# Fitting a minibinder to 7,8-dihydroneopterin aldolase

How do you grip a surface where small hydrophobic patches lie among charged side chains and exposed loop backbone? Covering the patches can also strip water from polar groups, which then need new partners. That is the problem posed by this site on 7,8-dihydroneopterin aldolase, a folate biosynthesis enzyme, here from Actinomycetota.

Target sequence: MNRSDTITLTSVTAIGYHGVFEHEKRDGQPFITDVVLHLDVSAAAETDDLAKTADYGAVAETIVAMVTGEAFDLIETLSVRTAEKILADFALVDAVEVTIHKPKAPIQVPFGDVSITVFRTREQLQDAHGSR

Starting minibinder, 91 residues: DEEFYEEILEYLRKILRALYQIAHAAYRLYEVIKRNGGKPSPPEPKPNGNPNPDNPWDRMSEEEWLLLNIQSALIAIGYYIRKIIKRIKEQ

Backbone model:
Amino acid sequence: MNRSDTITLTSVTAIGYHGVFEHEKRDGQPFITDVVLHLDVSAAAETDDLAKTADYGAVAETIVAMVTGEAFDLIETLSVRTAEKILADFALVDAVEVTIHKPKAPIQVPFGDVSITVFRTREQLQDAHGSR
Amino acid sequence: DEEFYEEILEYLRKILRALYQIAHAAYRLYEVIKRNGGKPSPPEPKPNGNPNPDNPWDRMSEEEWLLLNIQSALIAIGYYIRKIIKRIKEQ
């Protein structure tokens, strides 16, 4: 039984245009993404083979492309779509946890940060695309 | 064949959008530099009631923000180009 090895990326930073307000869609703001990839690294470790694990550099580039690409109204949507893209592009990843921070969110009360954390499995990805 | 072409076209559209983002950010950077007489902007104070004293993003200058915008778009273009190359090789 696999105890779920992980690869963790922290603070992947990019400018995106997500938000419900016109000024967010026009001006953009920084989004900070943390990712935990769940996979089994045993096969890669047996032969020291990059092809048998998830390339975390490529995962980081995927995150940046998602954040700076198509604008969504909700960071919930961005977070779920990023998790789905990671699962689609990195077949060896069994599950992914994506946290996206929006520290410049236009909230009228004092606050430190706001973020959303989503968790998706490969099985959930198949269900979501099957309903399309 | 139709699905192949539509997939390639979609990545090309994403590249074009990223290029427009770069052009816009570069123009805004030029305006900021011109406005400041060539001197760097100081870090922005915290307007509007969103305090986070330990958050480095609250201390980001307008120039730094615009350069990050350009970097983000360039990284995305590289990603889209790699997706196109991979899809063509899979054909």

All structures and outcomes are computed rather than measured, with the effect of each replacement inferred from a prediction of the interface.

The binder faces the target with two helices and the loop between them. Each step modifies the best design so far. Target residues are labelled as such, and all others belong to the binder.

## 1. Ile75Tyr

Suppose someone swaps in Ile75Tyr. Is that an upgrade for binding?

Result: No, a predicted downgrade.

Ile75, on helix 2, rests against target Glu61 and Val64. Tyrosine only grazes that valine, and Asn52 loses contact with target Gly112. The long aromatic side chain probably fits this spot less well than a compact, branched one. Ile75 stays.

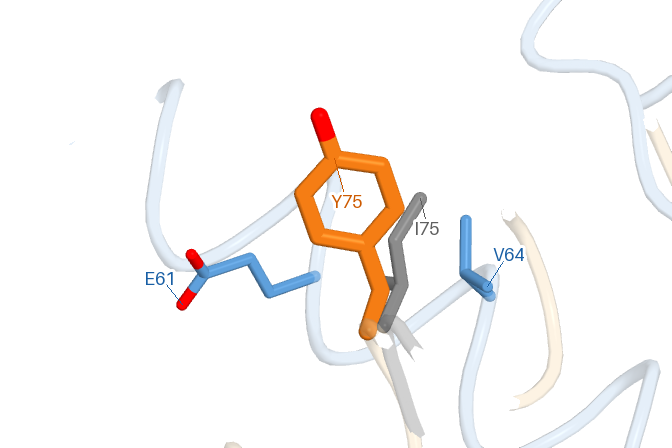
Ile75Tyr beside target Glu61 and Val64, with the old side chain gray, the new one orange and target residues blue. These views use one predicted model apiece and draw its polar contacts as dashes; the description keeps to bonds found in a majority of the models.

## 2. Ala73Ser

For binding to the target, is Ala73Ser an upgrade or a downgrade?

Result: Neither; the prediction is a sideways move.

Ala73, on helix 2, has no consistent target contact. Serine adds a hydroxyl but merely brushes target Thr68, while Asn52 again loses target Gly112. The starting design remains the best so far.

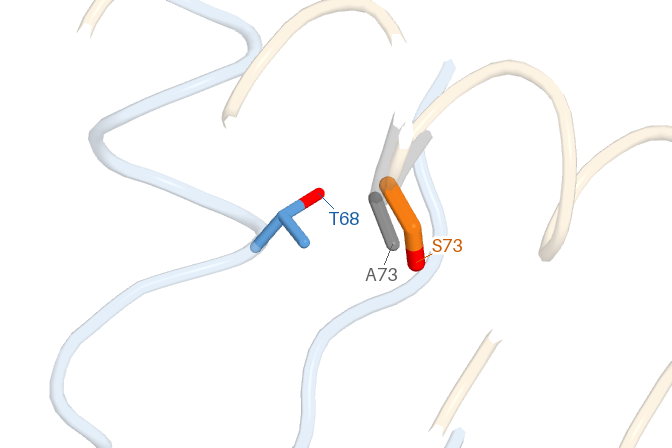
Ala73Ser beside target Thr68.

## 3. Asn50Ser/Ala73Asn

Is Asn50Ser/Ala73Asn likely to gain or lose affinity?

Result: It is predicted to gain affinity.

In the loop, Asn50 skims target Phe111, and serine skims target Pro110 as well. Asn73 just reaches target Tyr17, which alanine does not. Such light contacts hardly explain the gain, and neither replacement can be credited alone. Both carry forward.

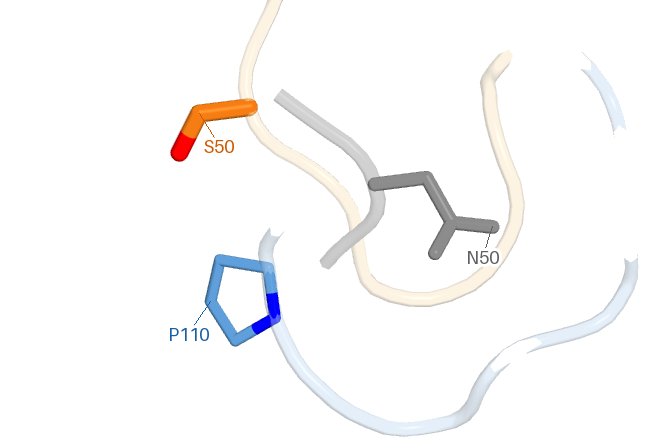
Asn50Ser near target Pro110, with the old binder laid onto the new pose.

## 4. Asn69Met/Ala76Ile

Does Asn69Met/Ala76Ile leave binding unchanged?

Result: No, predicted binding goes down.

Both sit on helix 2. Methionine keeps Asn69's contact with target Ile15 but gives up its hydrogen bond to target Tyr17. Ile76 meets target Ala65 and Thr68, as alanine already does. Elsewhere, Trp65 gains target Gln29, but Gln21 loses target Tyr17, Tyr79 loses target Thr62, and Lys83 loses its salt bridge to target Asp89. The missing amide or the added bulk could be responsible, and neither replacement is kept.

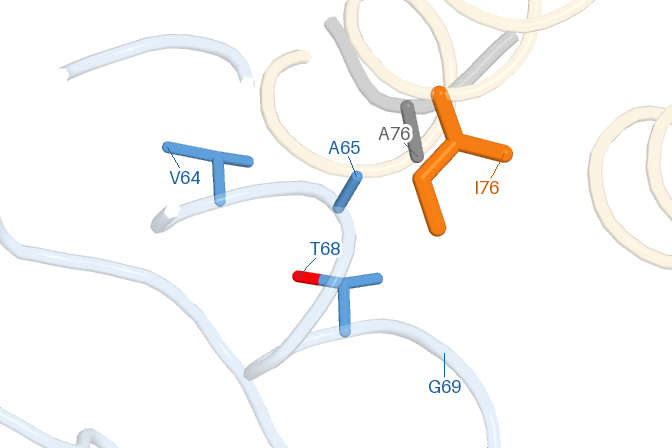
Ala76Ile among target Val64, Ala65, Thr68 and Gly69.

## 5. His24Tyr

Is His24Tyr worse at binding than the best design so far?

Result: No, it is predicted to be better.

His24, on helix 1, has no stable partner on the target. Tyrosine lies against target Arg26 and hydrogen-bonds to target Asp27. Its longer reach to this charged patch apparently outweighs the loss of Leu68's contact with target Thr13. Tyr24 is kept.

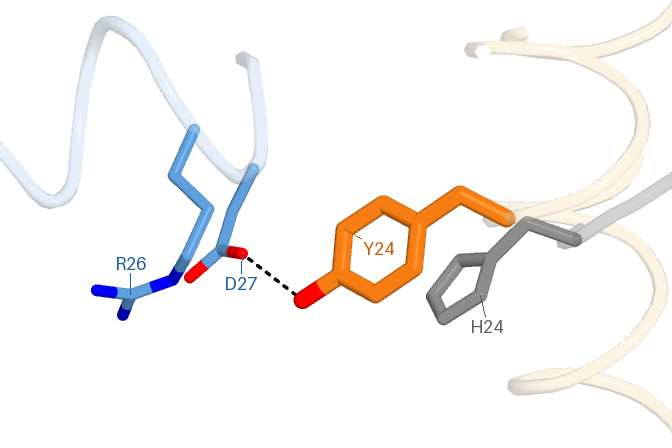
His24Tyr beside target Arg26 and Asp27.

## 6. Gln21Arg/Pro45Glu

Suppose Gln21Arg/Pro45Glu goes in. Is that an upgrade?

Result: No, the computed outcome is more of a wash.

Gln21, on helix 1, touches and hydrogen-bonds to target Tyr17. Arginine keeps the touch but bonds instead to the backbone of target Thr68 and Gly69, while Arg17 loses its bond to that threonine. Loop position 45 only brushes target Lys104 with either side chain. The pair is set aside.

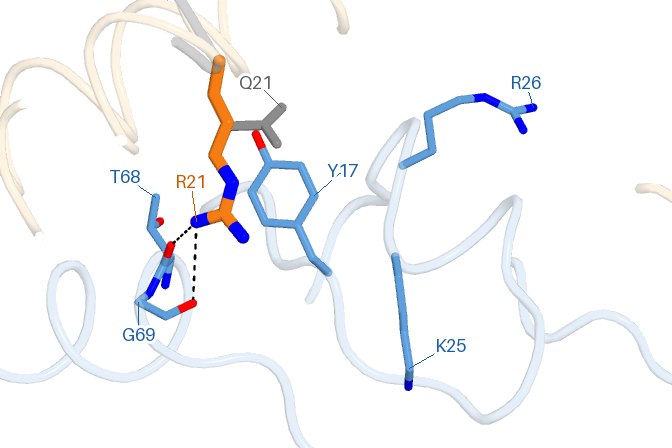
Gln21Arg near target Tyr17, Thr68 and Gly69.

## 7. Trp65Ile

Is Trp65Ile an upgrade or a downgrade for binding?

Result: A predicted upgrade.

Trp65, on helix 2, presses against target Pro30 and Lys104, whereas isoleucine only skims target Ile15 and Pro30. Meanwhile, Pro47 gains contact with target Lys104 and Pro106. Removing the bulky ring may let the binder's loop settle closer, a reason to look beyond the replaced residue. Ile65 carries forward.

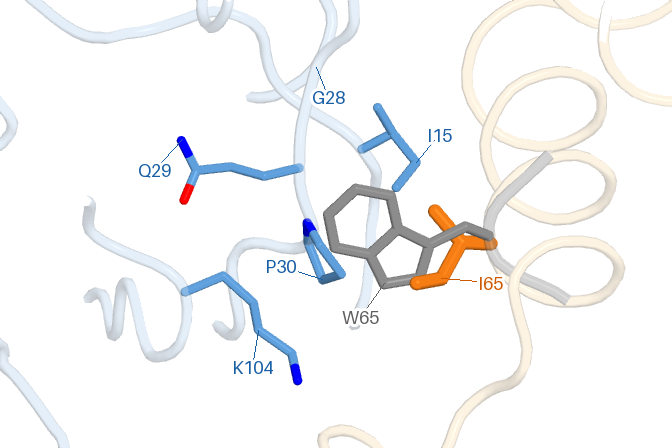
Trp65Ile near target Ile15, Pro30 and Lys104.

## 8. Pro51Phe

Would you expect Pro51Phe to gain or lose affinity?

Result: Likely neither; predicted affinity holds.

Neither side chain engages the target from this loop position, so the aromatic ring has no evident partner. Ser50 gains contact with target Pro110, while Asp58 loses its salt bridge to target Lys104. Pro51 stays.

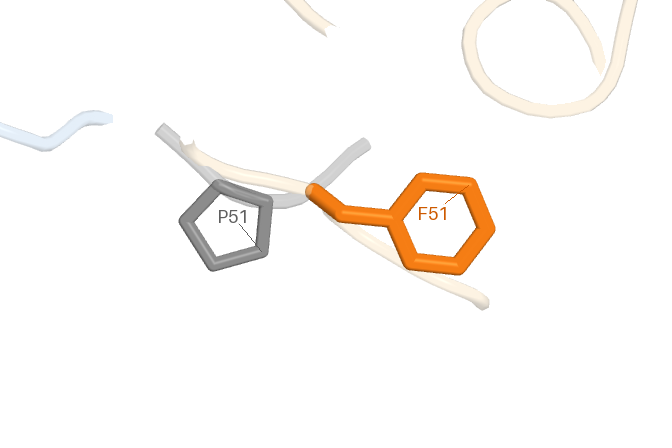
Pro51Phe, with no target residue close enough to draw.

## 9. Trp57Val

Does Trp57Val leave binding unchanged?

Result: Yes, essentially unchanged in the prediction.

From the loop, Trp57 contacts target Ile32, and valine reaches target Pro30 and Pro103 too. Asn55 also gains target Pro103. However, Pro47 and Asp58 lose target Lys104, and Asn48 loses its hydrogen bond to the backbone of target Val109. These exchanges seem to cancel, and Trp57 remains.

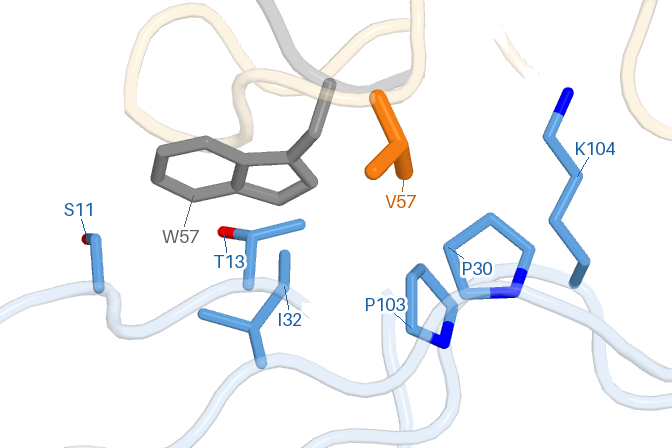
Trp57Val near target Pro30, Ile32, Pro103 and Lys104.

## 10. Ile65Val/Asn69Trp

Does Ile65Val/Asn69Trp bind worse than the best design so far?

Result: Yes, it is predicted to be far worse.

Val65 keeps only a light touch on target Ile15. Trp69 retains asparagine's hydrogen bond to target Tyr17 and spreads across target Ile15, Tyr17 and Asp27. Although Lys46 gains a bond to the backbone of target Phe111, Tyr24 and Arg28 lose their hold on the target's Arg26–Asp27 patch. Tryptophan may crowd helix 1 away, though valine's share is not isolated. Both are dropped.

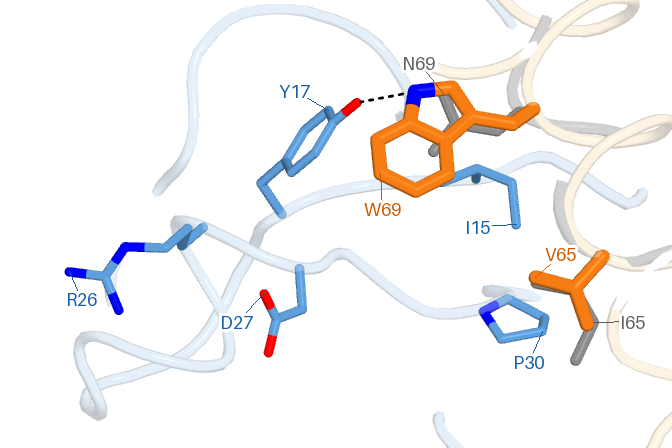
Ile65Val/Asn69Trp near target Ile15, Tyr17, Arg26, Asp27 and Pro30.

## 11. Gln21Arg

Suppose Gln21Arg goes in alone. Is that an upgrade?

Result: No, predicted binding is about level.

Arginine again stays against target Tyr17 while moving its hydrogen bonding to the backbone of target Thr68 and Gly69, and Arg17 again loses its bond there. This looks like a trade between neighbours. New contacts from Ser50 to target Phe111 and from Ile65 to target Pro30 bring no clear benefit. Gln21 stays.

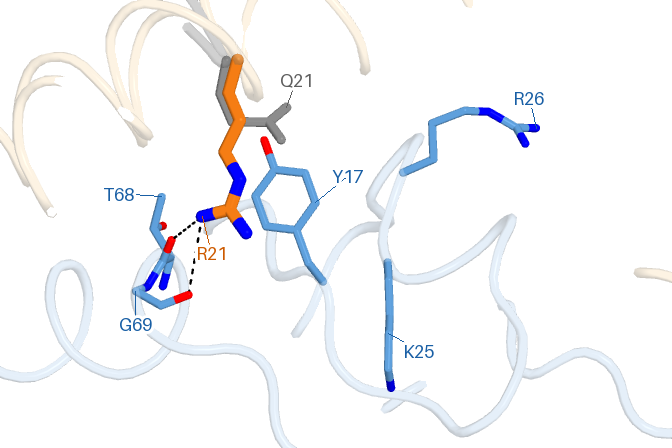
Gln21Arg with target Tyr17, Lys25, Arg26, Thr68 and Gly69.

## 12. Gln21Thr/Pro47Val

Is Gln21Thr/Pro47Val an upgrade or a downgrade?

Result: A large predicted downgrade.

The shorter threonine scarcely reaches target Tyr17 and loses the hydrogen bond. In the loop, valine gives up Pro47's contacts with target Lys104 and Pro106. Tyr24 and Arg28 also release the target's Arg26–Asp27 patch. Either replacement could drive the decline, and neither is retained.

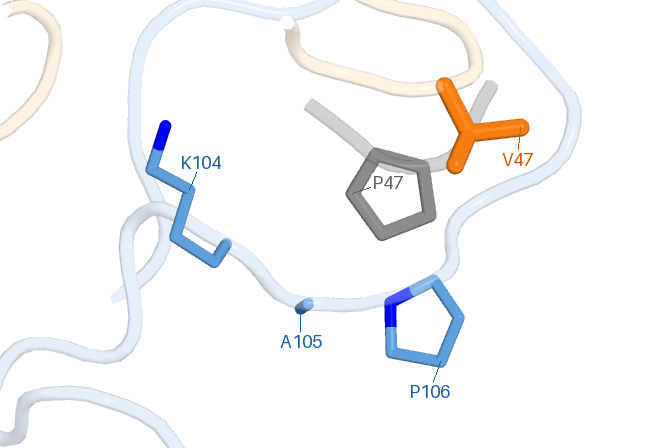
Pro47Val beside target Lys104, Ala105 and Pro106.

## 13. Asn73Ile

Is Asn73Ile likely to gain or lose affinity?

Result: It is expected to lose a great deal.

In the best design so far, Asn73 hydrogen-bonds to target Tyr17 and rests on target Thr68. Isoleucine does neither. Gln21 also loses its bond to target Tyr17, and Tyr24 leaves target Arg26 and Asp27. This suggests that the small amide supports a polar network involving both helices. Asn73 stays.

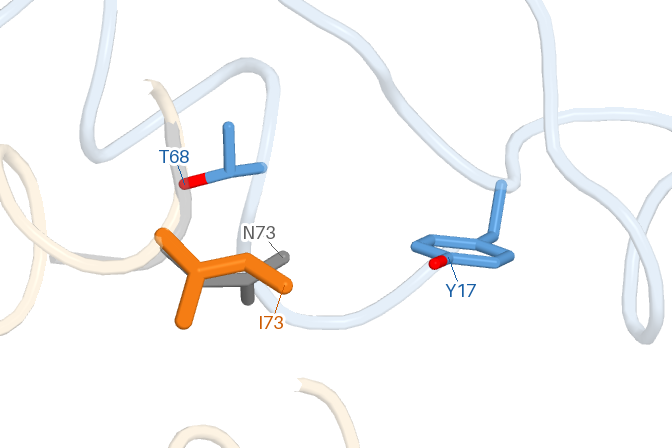
Asn73Ile beside target Tyr17 and Thr68.

## 14. Asn69His

Does Asn69His leave binding as it is?

Result: No, modelled binding falls.

Histidine preserves asparagine's contact with target Ile15 and its bond to target Tyr17. It also leans on that tyrosine and bonds to the backbone of target Asp27. Yet Tyr24 and Arg28 lose the target's Arg26–Asp27 patch, as in step 10. A ring here seems to make its contacts at helix 1's expense. Asn69 remains.

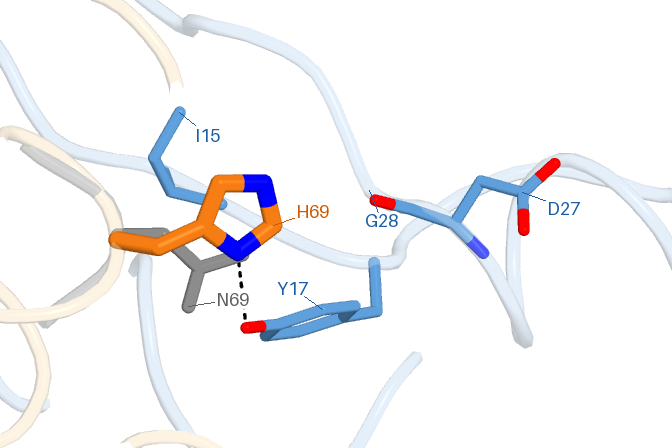
Asn69His among target Ile15, Tyr17, Asp27 and Gly28.

## 15. Arg28Ile

Is Arg28Ile worse at binding than the best design so far?

Result: Yes, worse by prediction.

Arg28, on helix 1, lies against target Asp27 and hydrogen-bonds to its backbone. Short, nonpolar isoleucine makes no lasting contact. Tyr24 also loses target Arg26, while Pro47 and Asp58 lose target Lys104. A long hydrogen-bond donor appears to suit this acidic spot, and Arg28 stays.

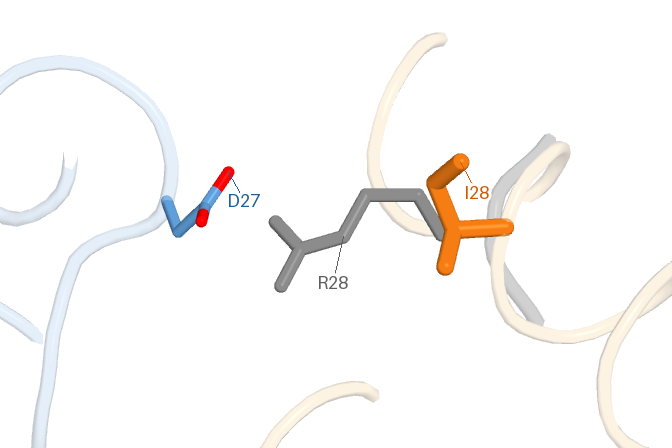
Arg28Ile beside target Asp27.

## 16. Tyr79Arg

Suppose someone swaps in Tyr79Arg. Is that an upgrade?

Result: No, a steep predicted downgrade.

Tyr79, on helix 2, covers target Thr62 and Ala65. The variant cannot be placed reliably on the target, so arginine's contacts are unknown. Plausibly, a flexible, charged side chain is a poor substitute for a flat ring over these small residues. Tyr79 is retained.

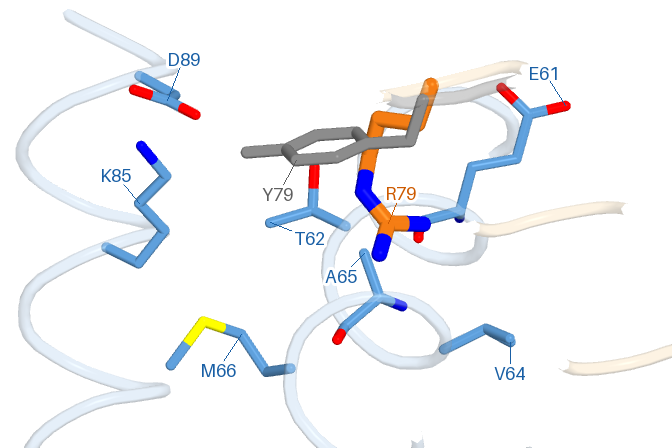
Tyr79Arg near target Thr62, Ala65, Lys85 and Asp89, with the variant laid onto the earlier design's pose.

## 17. Arg17Gln

For binding, is Arg17Gln an upgrade or a downgrade?

Result: Neither; a sideways move in the prediction.

Arg17, on helix 1, bonds to the backbone of target Thr68 and touches target Gly69. Glutamine loses these contacts at little apparent cost, perhaps because water serves that backbone about as well. The replacement is not adopted.

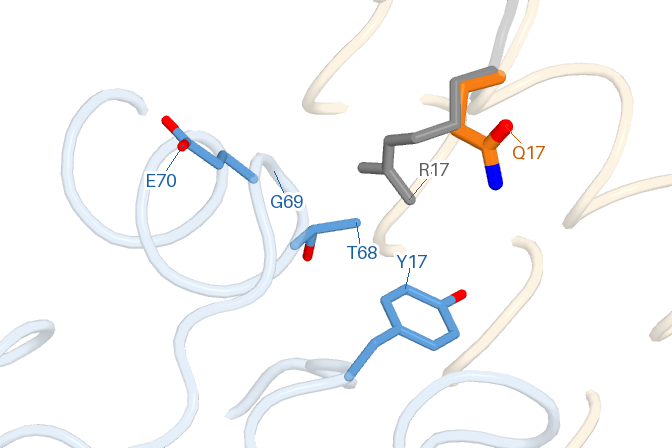
Arg17Gln near target Tyr17, Thr68, Gly69 and Glu70.

## 18. Ile65Leu

Would you expect Ile65Leu to gain or lose affinity?

Result: Probably neither; computed affinity holds.

Isoleucine grazes target Ile15 and Pro30, while leucine sits more firmly on that proline. Together with step 7, this suggests that moderate size matters more here than the exact branching. Ile65 stays.

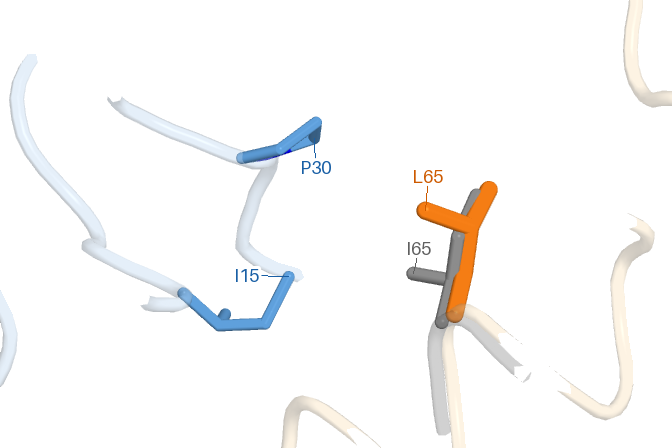
Ile65Leu beside target Ile15 and Pro30.

## 19. Tyr80Trp

Does Tyr80Trp leave binding unchanged?

Result: Yes, predicted binding is about the same.

Tyr80, on helix 2, lightly touches target Ala65 and Gly69. Tryptophan makes fuller contact with that glycine, but the larger ring seems to add little. Tyr80 remains.

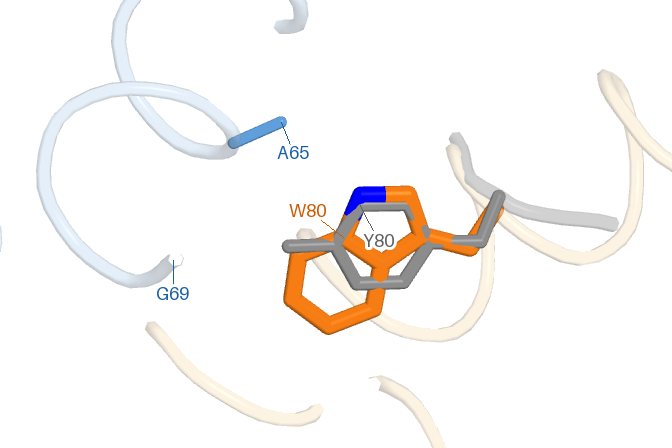
Tyr80Trp beside target Ala65 and Gly69.

## What this target wants from a binder

The best design overall comes from step 7 and carries His24Tyr/Asn50Ser/Trp65Ile/Ala73Asn. It ranks far above the start in predicted binding, and its interface is modelled with confidence.

Final sequence: DEEFYEEILEYLRKILRALYQIAYAAYRLYEVIKRNGGKPSPPEPKPNGSPNPDNPWDRMSEEEILLLNIQSNLIAIGYYIRKIIKRIKEQ

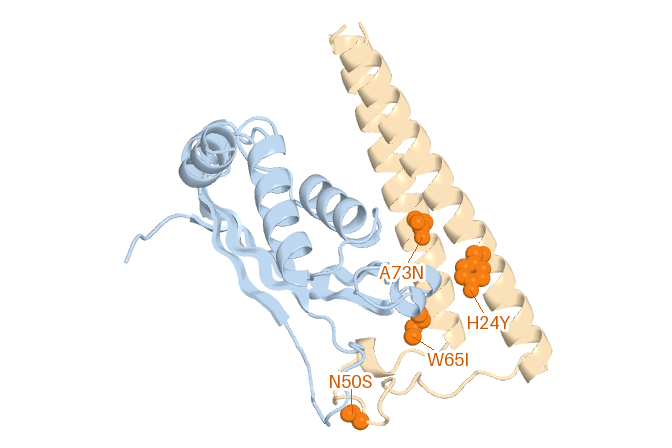
The whole final complex, with the target pale blue, the binder pale orange and side chains that differ from the start as orange spheres.

Around target Tyr17, the predictions favor hydrogen-bonding amides: Gln21, Asn69 and Asn73, with arginine tolerated at 21. Next door, they favor side chains that reach the target's Arg26–Asp27 patch and donate hydrogen bonds, namely Tyr24 and Arg28.

Along the target's helix, they favor compact Ile75 against target Val64 and aromatic Tyr79 over target Thr62 and Ala65. Arg82 and Lys83 add salt bridges to target Glu61 and Asp89, though neither is varied. A medium aliphatic residue suits position 65, apparently leaving room for Pro47 to meet target Lys104 and Pro106. The replacements tried at 17, 51, 57 and 80 make little difference.

The predictions argue against tryptophan at 65, larger residues at 69, isoleucine at 28 or 73, tyrosine at 75, arginine at 79 and the Gln21Thr/Pro47Val pair. Above all, they favor side chains that meet their own partners while letting both helices keep their hold around target Tyr17 and Asp27.